Nanobody variants against a Lonsdalea CesT family protein

The target is a Tir chaperone protein (CesT) family protein from Lonsdalea, or possibly one domain of it.

Target sequence: MTESRLIDVENGAAFIAAMNRQQPTRWLAQSGIELRFQFGELDGWALELSIEPGRQYPGLLRQILSRRYDRDAETEGAHIFLRETNVLTIGWLLRQPAVEYPQVVRELFQLAGVECEALERTD

Starting nanobody, numbered sequentially along the chain: QLQLVESGGGLVQAGGSMRLSCAASGSVYNYVTGWHRQAPGKQRELVAAILGGLGFYDDSVKGRFTISRDNTKNTVYLQMNSLKVEDTAVYYCARLPLGRGRYELYWGQGTQVTVSS

Computed backbone of the complex, before any changes:
């Protein structure tokens, strides 16, 4: 599988800035936690949070499913699947330009149970 | 279209065991697939689910039920041990949560499990 050229960024604010520019981007947010923003084959931008096997634990699926069902309306666009080599991925297909990219990113971190750093710069 | 067909239900005495099968027309490894149950007059509840090597069990069945999968047959199993009368329900196989761009659950027809005292 060949990916589009992804620009690596080092923080959440840079990731949001790239999303606002409609630029494919990758952010290694924490060890074993990666975000990607890419234009997908289904006529939309895909936002994905991936959890490597080393960050997975026996109760992880329970926690993600519980959060997804508890917040059904807020997380309706999120879906959960495996990428190759058992990388647990929470994806969101953005069919329209999102008004609030930071909110969708925060929802992915919340579903994963991973703390999200600040996504806005205080300039 | 994904199709899910449940089998293996029936009558069993309390304390007994039973295995349910869910044959799928497509891959079940990369997507959350699991079992719900609905007792008379109750809402459907998620009982167990599997995604890759990860599993989920409701607290009421943890330690008694085991979900597993055979990828070569696209089949998901629910091994139910130490059955209780309160496990009596129609058991439905489902793929959840919904895939990309789809919000509907795919459901089987259900299989009745009756646990007698």
């Amino acid at each position: 599988m060949t990916e589009s050229r992804l620009i690596d960024v080092e923080n959440g604010a840079a990731f949001i800035a790239a999303m606002n520019r409609q630029q494919p981007t990758r952010w290694l947010a924490q060890s074993g936690i990666e975000l990607r923003f890419q234009f997908g084959e289904l006529d939309g931008w895909a936002l994905e949070l991936s959890i490597e096997p080393g960050r997975q634990y026996p109760g992880l699926l329970r926690q993600i499913l519980s959060r997804r069902y508890d917040r059904d309306a807020e997380t309706e666009g999120a879906h959960i699947f495996l990428r190759e080599t058992n990388v647990l991925t929470i994806g969101w297909l953005l069919r329209q330009p999102a008004v609030e990219y930071p909110q969708v990113v925060r929802e992915l971190f919340q579903l994963a149970g991973v703390e999200c750093e600040a996504l806005e710069r205080t300039d | 279209q994904l199709q899910l067909v449940e089998s293996g239900g029936g009558l069993v005495q309390a304390g007994g065991s039973m295995r349910l099968s869910c044959a799928a027309s497509g891959s079940v490894y990369n997507y959350v697939t699991g079992w719900h149950r609905q007792a008379p007059g109750k809402q459907r509840e998620l009982v167990a689910a599997i995604l890759g090597g990860l599993g989920f069990y409701d607290d009421s069945v943890k330690g008694r039920f085991t979900i597993s999968r055979d990828n070569t047959k696209n089949t998901v199993y629910l091994q139910m041990n130490s059955l209780k009368v309160e496990d009596t329900a129609v058991y439905y196989c489902a793929r959840l949560p919904l895939g990309r761009g789809r919000y509907e659950l795919y459901w089987g027809q259900g299989t009745q499990v009756t646990v007698s005292s």

All structures and changes in binding described here come from computation, and none has been measured.

The L96Y mutant is disfavored by the calculation relative to the starting sequence. L96, in the binder's CDR3, only grazes target Y69, and with tyrosine in its place the nanobody cannot be positioned reliably. The larger, rigid ring may be hard to accommodate, though the original contact is too slight to establish a cause.

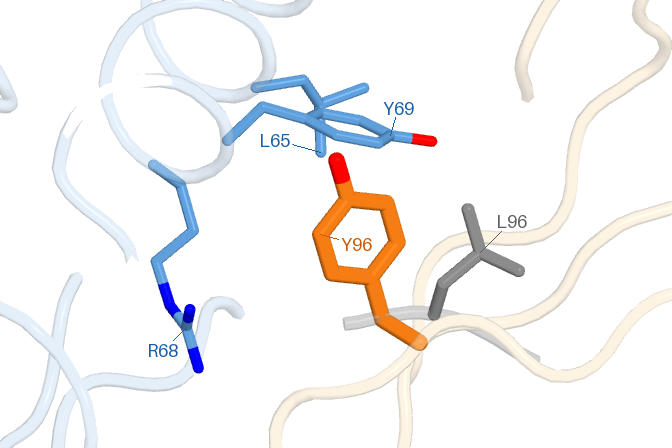
L96Y near target L65, R68 and Y69, with the old side chain in gray, the new one in orange and target residues in blue. Dashes in these pictures mark polar contacts in a single prediction; the description keeps to bonds found in a majority of the models.

G55T is expected to enhance affinity. The CDR2 glycine lightly touches target P58 and L61, and the threonine only brushes L61, but neighboring binder F56 gains packing against that leucine. A branched residue may restrict the loop and so help seat the ring. This mutant becomes the parent sequence, on which further changes are made.

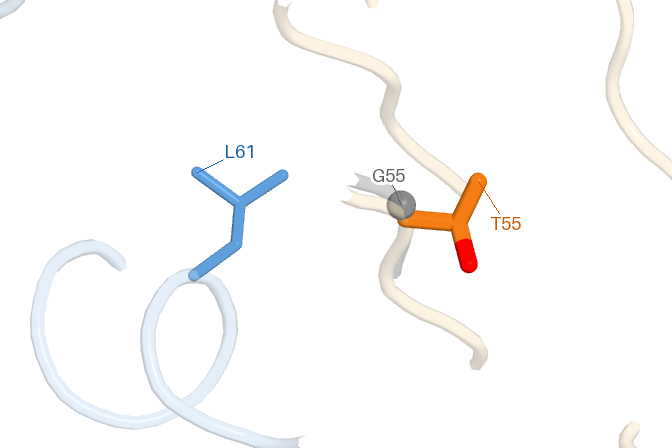
G55T beside target L61.

L51D+D58G is strongly disfavored. In the parent sequence, CDR2 residue L51 rests against target L61, L82 and L88, while binder D58 hardly reaches target R62. The mutant has no dependable binding mode. Placing a carboxylate among leucines is the likeliest cost, although the two changes are not separated.

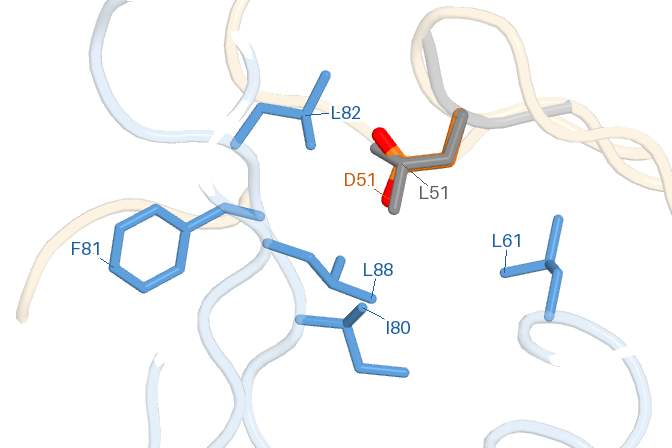
L51D, overlaid on the parent pose, with target L61, I80, F81, L82 and L88.

F56Q is expected to reduce affinity. Glutamine at this CDR2 position still lies against target L61 and R62, as phenylalanine does, but binder P97 loses its packing with target R68. A polar amide is probably a poorer partner than the ring for a leucine and the aliphatic stem of an arginine.

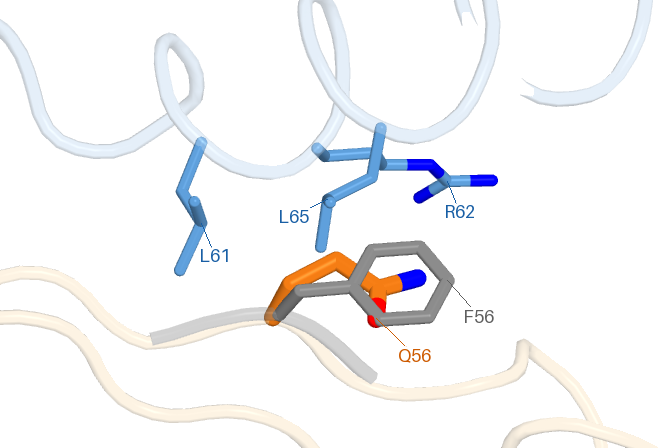
F56Q with target L61, R62 and L65.

The calculation favors V32L+P97G+G99Y. In CDR1, V32 packs against target I80, whereas the longer leucine also reaches L61 and L65, bridging a target strand and helix. In CDR3, G97 gives up the proline's contact with target R68, and Y99 finds no stable partner. The nanobody repositions, bringing its L51 onto target I80 and its L96 onto target H79 and I80. Fuller hydrophobic packing and altered loop flexibility may both contribute, and all three changes enter the parent sequence.

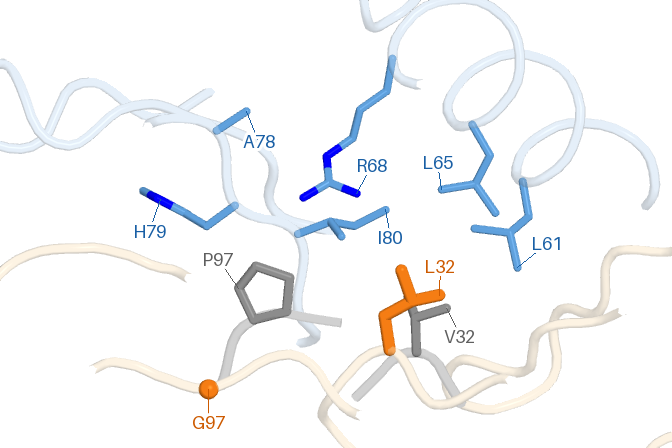
V32L and P97G with target L61, L65, R68, A78, H79 and I80.

For G52Y+L96I+G101D, a large reduction in affinity is expected. Binder Y52 gains packing with target L82 and N86, and binder D101 forms a salt bridge with target R95. However, the pose moves, and I96 lacks the leucine's contacts with target H79 and I80. In CDR1, N30 and L32 stop packing against target L82 and L65, respectively. The new interactions apparently fail to compensate for those displaced.

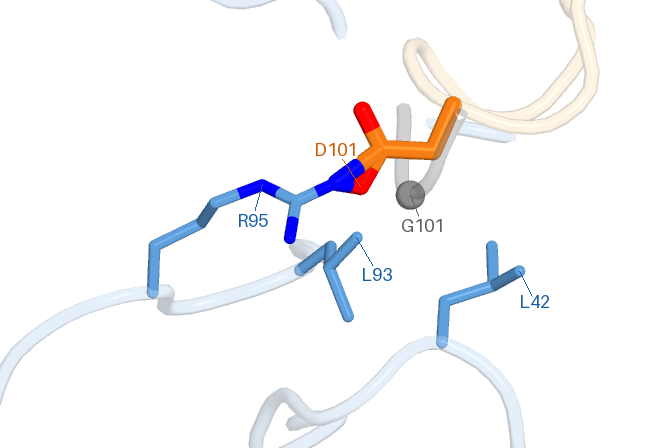
G101D with target L42, L93 and R95.

The CDR2 mutant L54V+F56A is heavily disfavored by the calculation. In the parent sequence, L54 lies against target L61 and F56 covers target L61, R62 and L65. Shortening both side chains leaves no credible model of the complex, plausibly because much of the nonpolar surface facing this helix is removed.

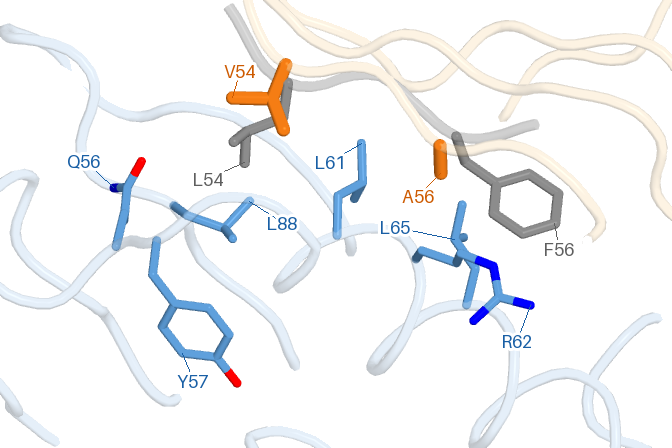
L54V and F56A with target Q56, Y57, L61, R62, L65 and L88.

L51I+R102G is expected to enhance affinity. Isoleucine keeps the leucine's contacts with target I80, F81, L82 and L88 and adds L61. Removing the CDR3 arginine sacrifices a salt bridge with target E76 but also takes a positive charge away from target R95. In the adjusted pose, binder L54 meets target Q56 and binder L98 meets target I80 and I90, while binder L32 leaves target L65 and binder L96 leaves target H79 and I80. Either a better hydrophobic fit or relief of repulsion could be responsible, and both changes are carried into the parent sequence.

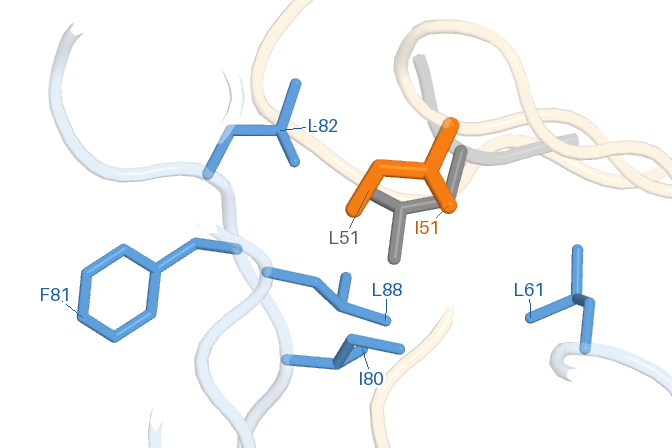
L51I among target L61, I80, F81, L82 and L88.

The calculation strongly disfavors Y29I+L54Y+Y99V. In CDR1, Y29 packs against target L82 and N86 and hydrogen bonds to N86, whereas isoleucine merely skims L82. Binder Y54 gains a hydrogen bond to target Q56 but lacks the leucine's packing with target L61. Binder position 99 stays marginal, and its neighbor L98 loses target I90. The losses at 29 and 54 are plausible causes, though neither is tested alone.

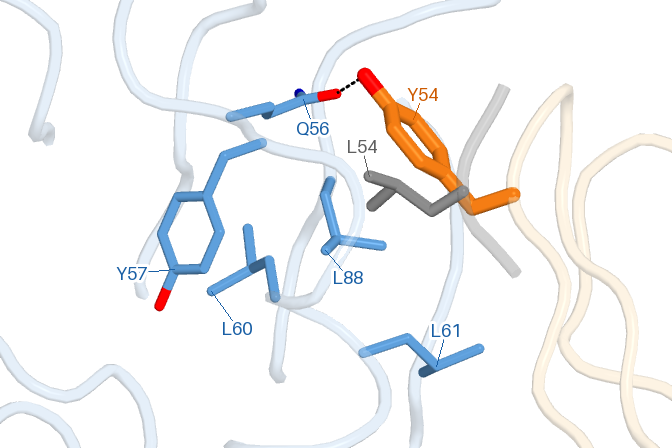
L54Y with target Q56, Y57, L60, L61 and L88.

R100Y+Y103R leaves predicted affinity about the same. CDR3 position 100 trades a glancing contact with target R68 for equally light ones with L42 and L93, and position 103 has no lasting partner in either form. As the pose shifts, binder L46 gains target Y69 and binder L98 loses target I90, which may offset each other. The parent sequence is retained.

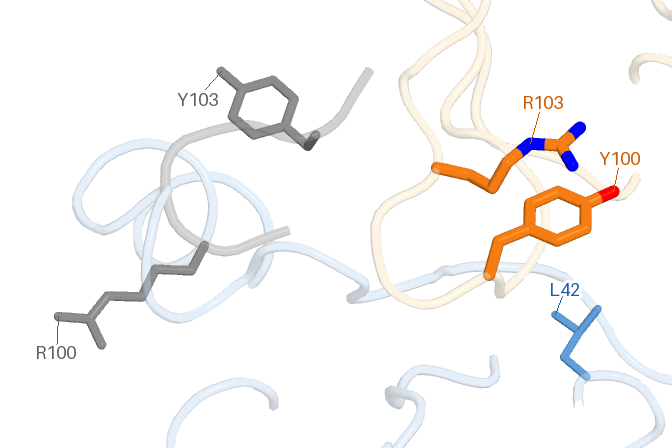
R100Y and Y103R near target L42, with the parent binder superposed on the mutant pose.

F56M is neither favored nor disfavored to any clear degree, and it is not adopted. Methionine covers target L61, R62 and L65 as phenylalanine does, although the binder moves and its L98 parts from target I90. Set beside the glutamine result, this suggests that position 56 depends more on a sizable nonpolar side chain than on aromaticity.

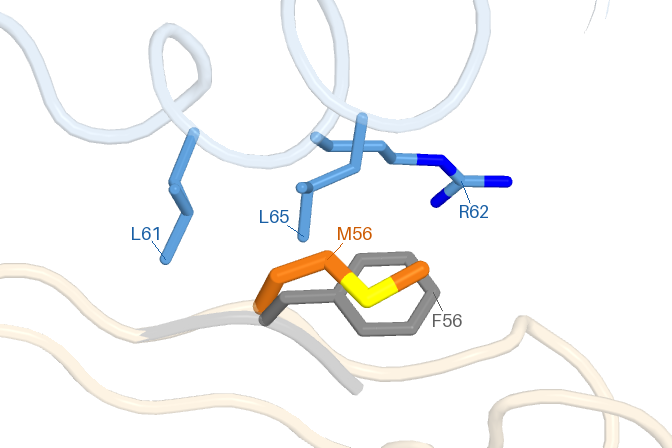
F56M with target L61, R62 and L65.

With F56L+D58E, affinity is expected to fall. Leucine retains the contacts with target L61, R62 and L65, and binder E58 loses only a faint contact with R62. Elsewhere, binder L32 regains target L65, but binder Y29 and L54 no longer pack against target N86 and Q56, respectively. The local contacts do not explain the result, which may reflect side-chain shape or these more distant losses.

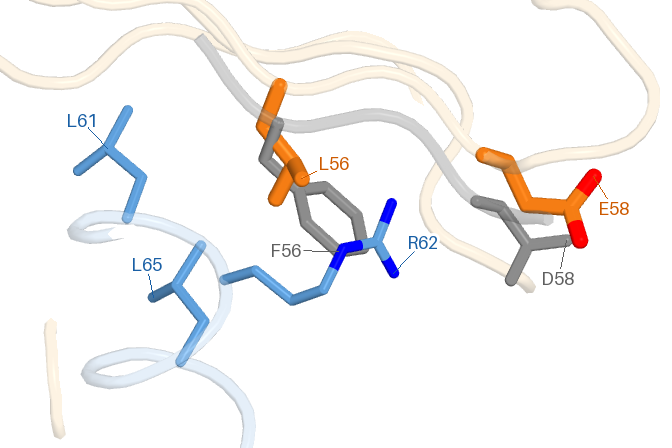
F56L and D58E with target L61, R62 and L65.

I51V+F56Y+G102V is disfavored. Valine at 51 keeps target L61 but loses I80, F81, L82 and L88. Binder Y56 preserves the phenylalanine's contacts, and V102 only brushes target R95. The complex rearranges, with binder Y103 gaining target H79, binder L98 leaving target I80 and I90, and binder Y29 losing its packing with target N86. Valine may be too short to span helix and strands, though the other changes could share the cost.

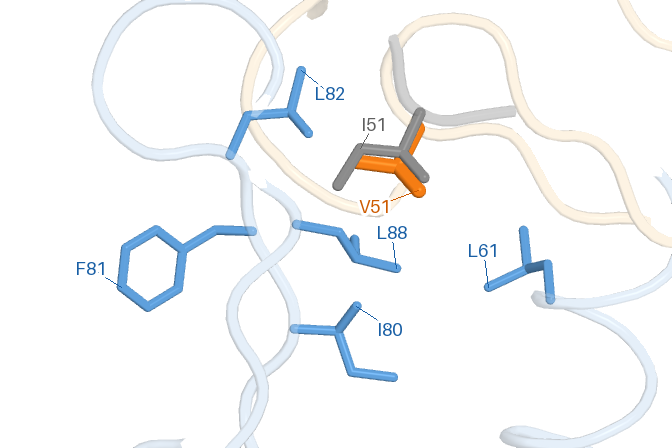
I51V among target L61, I80, F81, L82 and L88.

G52P+F56K+Y103P is expected to reduce affinity sharply. Of the three original binder residues, only F56 is substantially engaged, against target L61, R62 and L65, and the mutant cannot be placed with confidence. Lysine would bring a positive charge beside target R62, while the prolines could distort the CDR2 and CDR3 backbones.

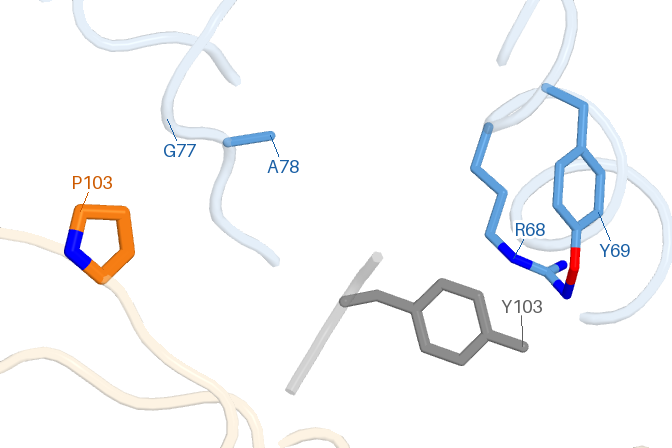
Y103P, overlaid on the parent pose, with target R68, Y69, G77 and A78.

Y99M is essentially neutral in the calculation, and the parent sequence stands. Tyrosine and methionine each make only passing contact with target A78. This CDR3 position appears to lie at the rim of the interface, where the aromatic ring adds little that methionine cannot supply.

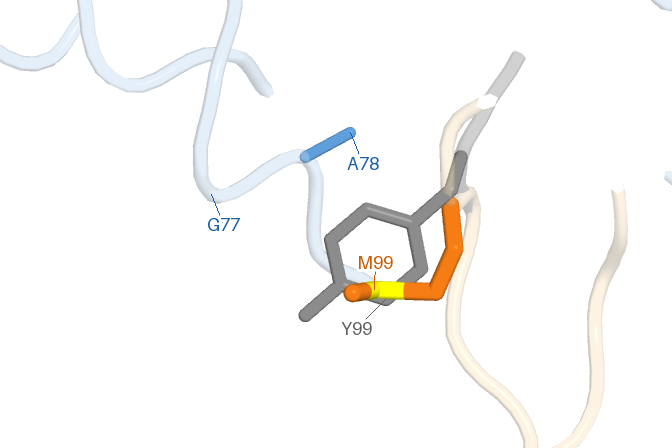
Y99M beside target G77 and A78.

The calculation disfavors the CDR1 mutant Y29W+N30W+Y31F. W29 stays on target L82 but exchanges the tyrosine's interactions with N86 for a hydrogen bond to the backbone of target T85. W30 keeps the backbone hydrogen bond with target L82 and adds packing with T85, F31 remains on target F81, and binder L54 gains target L60. Losing the interactions with N86, or fitting adjacent bulky rings, may outweigh these additions.

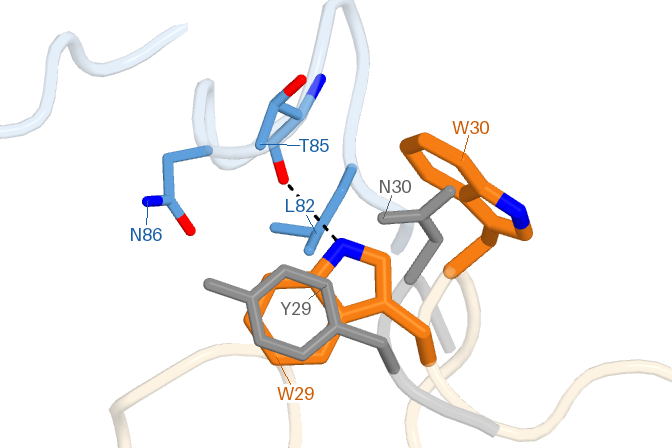
Y29W and N30W with target L82, T85 and N86.

F56W+Y57W+G97L is expected to reduce affinity. W56 still covers target L61, R62 and L65, but the backbone hydrogen bond from binder position 57 to R62 disappears. L97, like glycine, scarcely meets target A78. Binder L54 and L98 lose target Q56 and I90, respectively. Binder K62 no longer sits close to the like-charged target R62, but that relief seems insufficient to balance the losses.

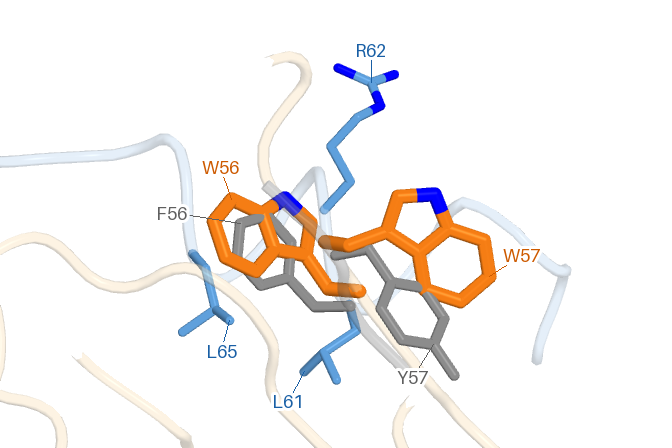
F56W and Y57W with target L61, R62 and L65.

N30L+L32Q+G101D is disfavored by a wide margin. L30 preserves both the packing and the backbone hydrogen bond with target L82, and D101 has no persistent contact. Q32 keeps target I80 but loses L61, while binder Y31 and L98 come away from target F81 and I90. A polar amide in the hydrophobic patch is a likely cause, although G101D occurs in both this and another strongly disfavored mutant and cannot be excluded.

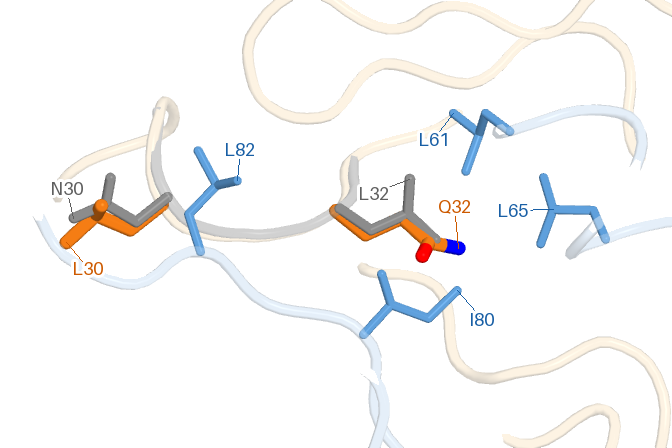
N30L and L32Q with target L61, L65, I80 and L82.

The best-ranked design is the parent sequence carrying V32L+L51I+G55T+P97G+G99Y+R102G. It is strongly favored by the calculation over the starting nanobody, and its interface is modelled with moderate confidence.

Final sequence: QLQLVESGGGLVQAGGSMRLSCAASGSVYNYLTGWHRQAPGKQRELVAAIIGGLTFYDDSVKGRFTISRDNTKNTVYLQMNSLKVEDTAVYYCARLGLYRGGYELYWGQGTQVTVSS

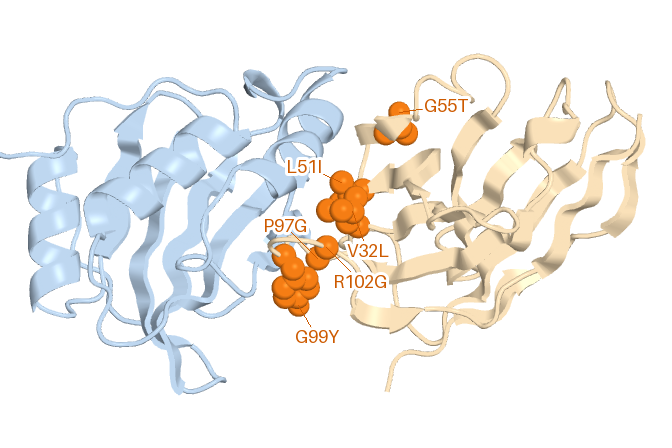
The final complex, with the target in pale blue, the binder in pale orange and side chains that differ from the start as orange spheres.

Taken together, the predictions favor a binder that covers the hydrophobic surface formed by target L61 and L65 on the helix and I80, F81, L82, L88 and I90 on the strands. Aliphatic side chains with enough reach suit its center: binder L32 and I51 each bridge helix and strand, flanked by L54 and L98. These preferences are inferred from contacts and combined changes. Single changes give firmer support for threonine over glycine at binder position 55, and for phenylalanine or methionine over glutamine at 56.

Around this core, the favored design has binder Y29 hydrogen bonded to target N86, binder Y31 against target F81, and the backbone of binder N30 paired with that of target L82. Target R62 is held by the backbone of binder Y57 and a salt bridge from framework D59. Binder positions 99, 100 and 103 tolerate some variation. The predictions argue against polar or charged side chains at binder positions 32, 51 and 56, and against shortening those at 51, 54 and 56. They also disfavor tyrosine at 96 and, less certainly, aspartate at 101 and prolines at 52 and 103. New peripheral contacts do not appear to repay disruption of the central packing.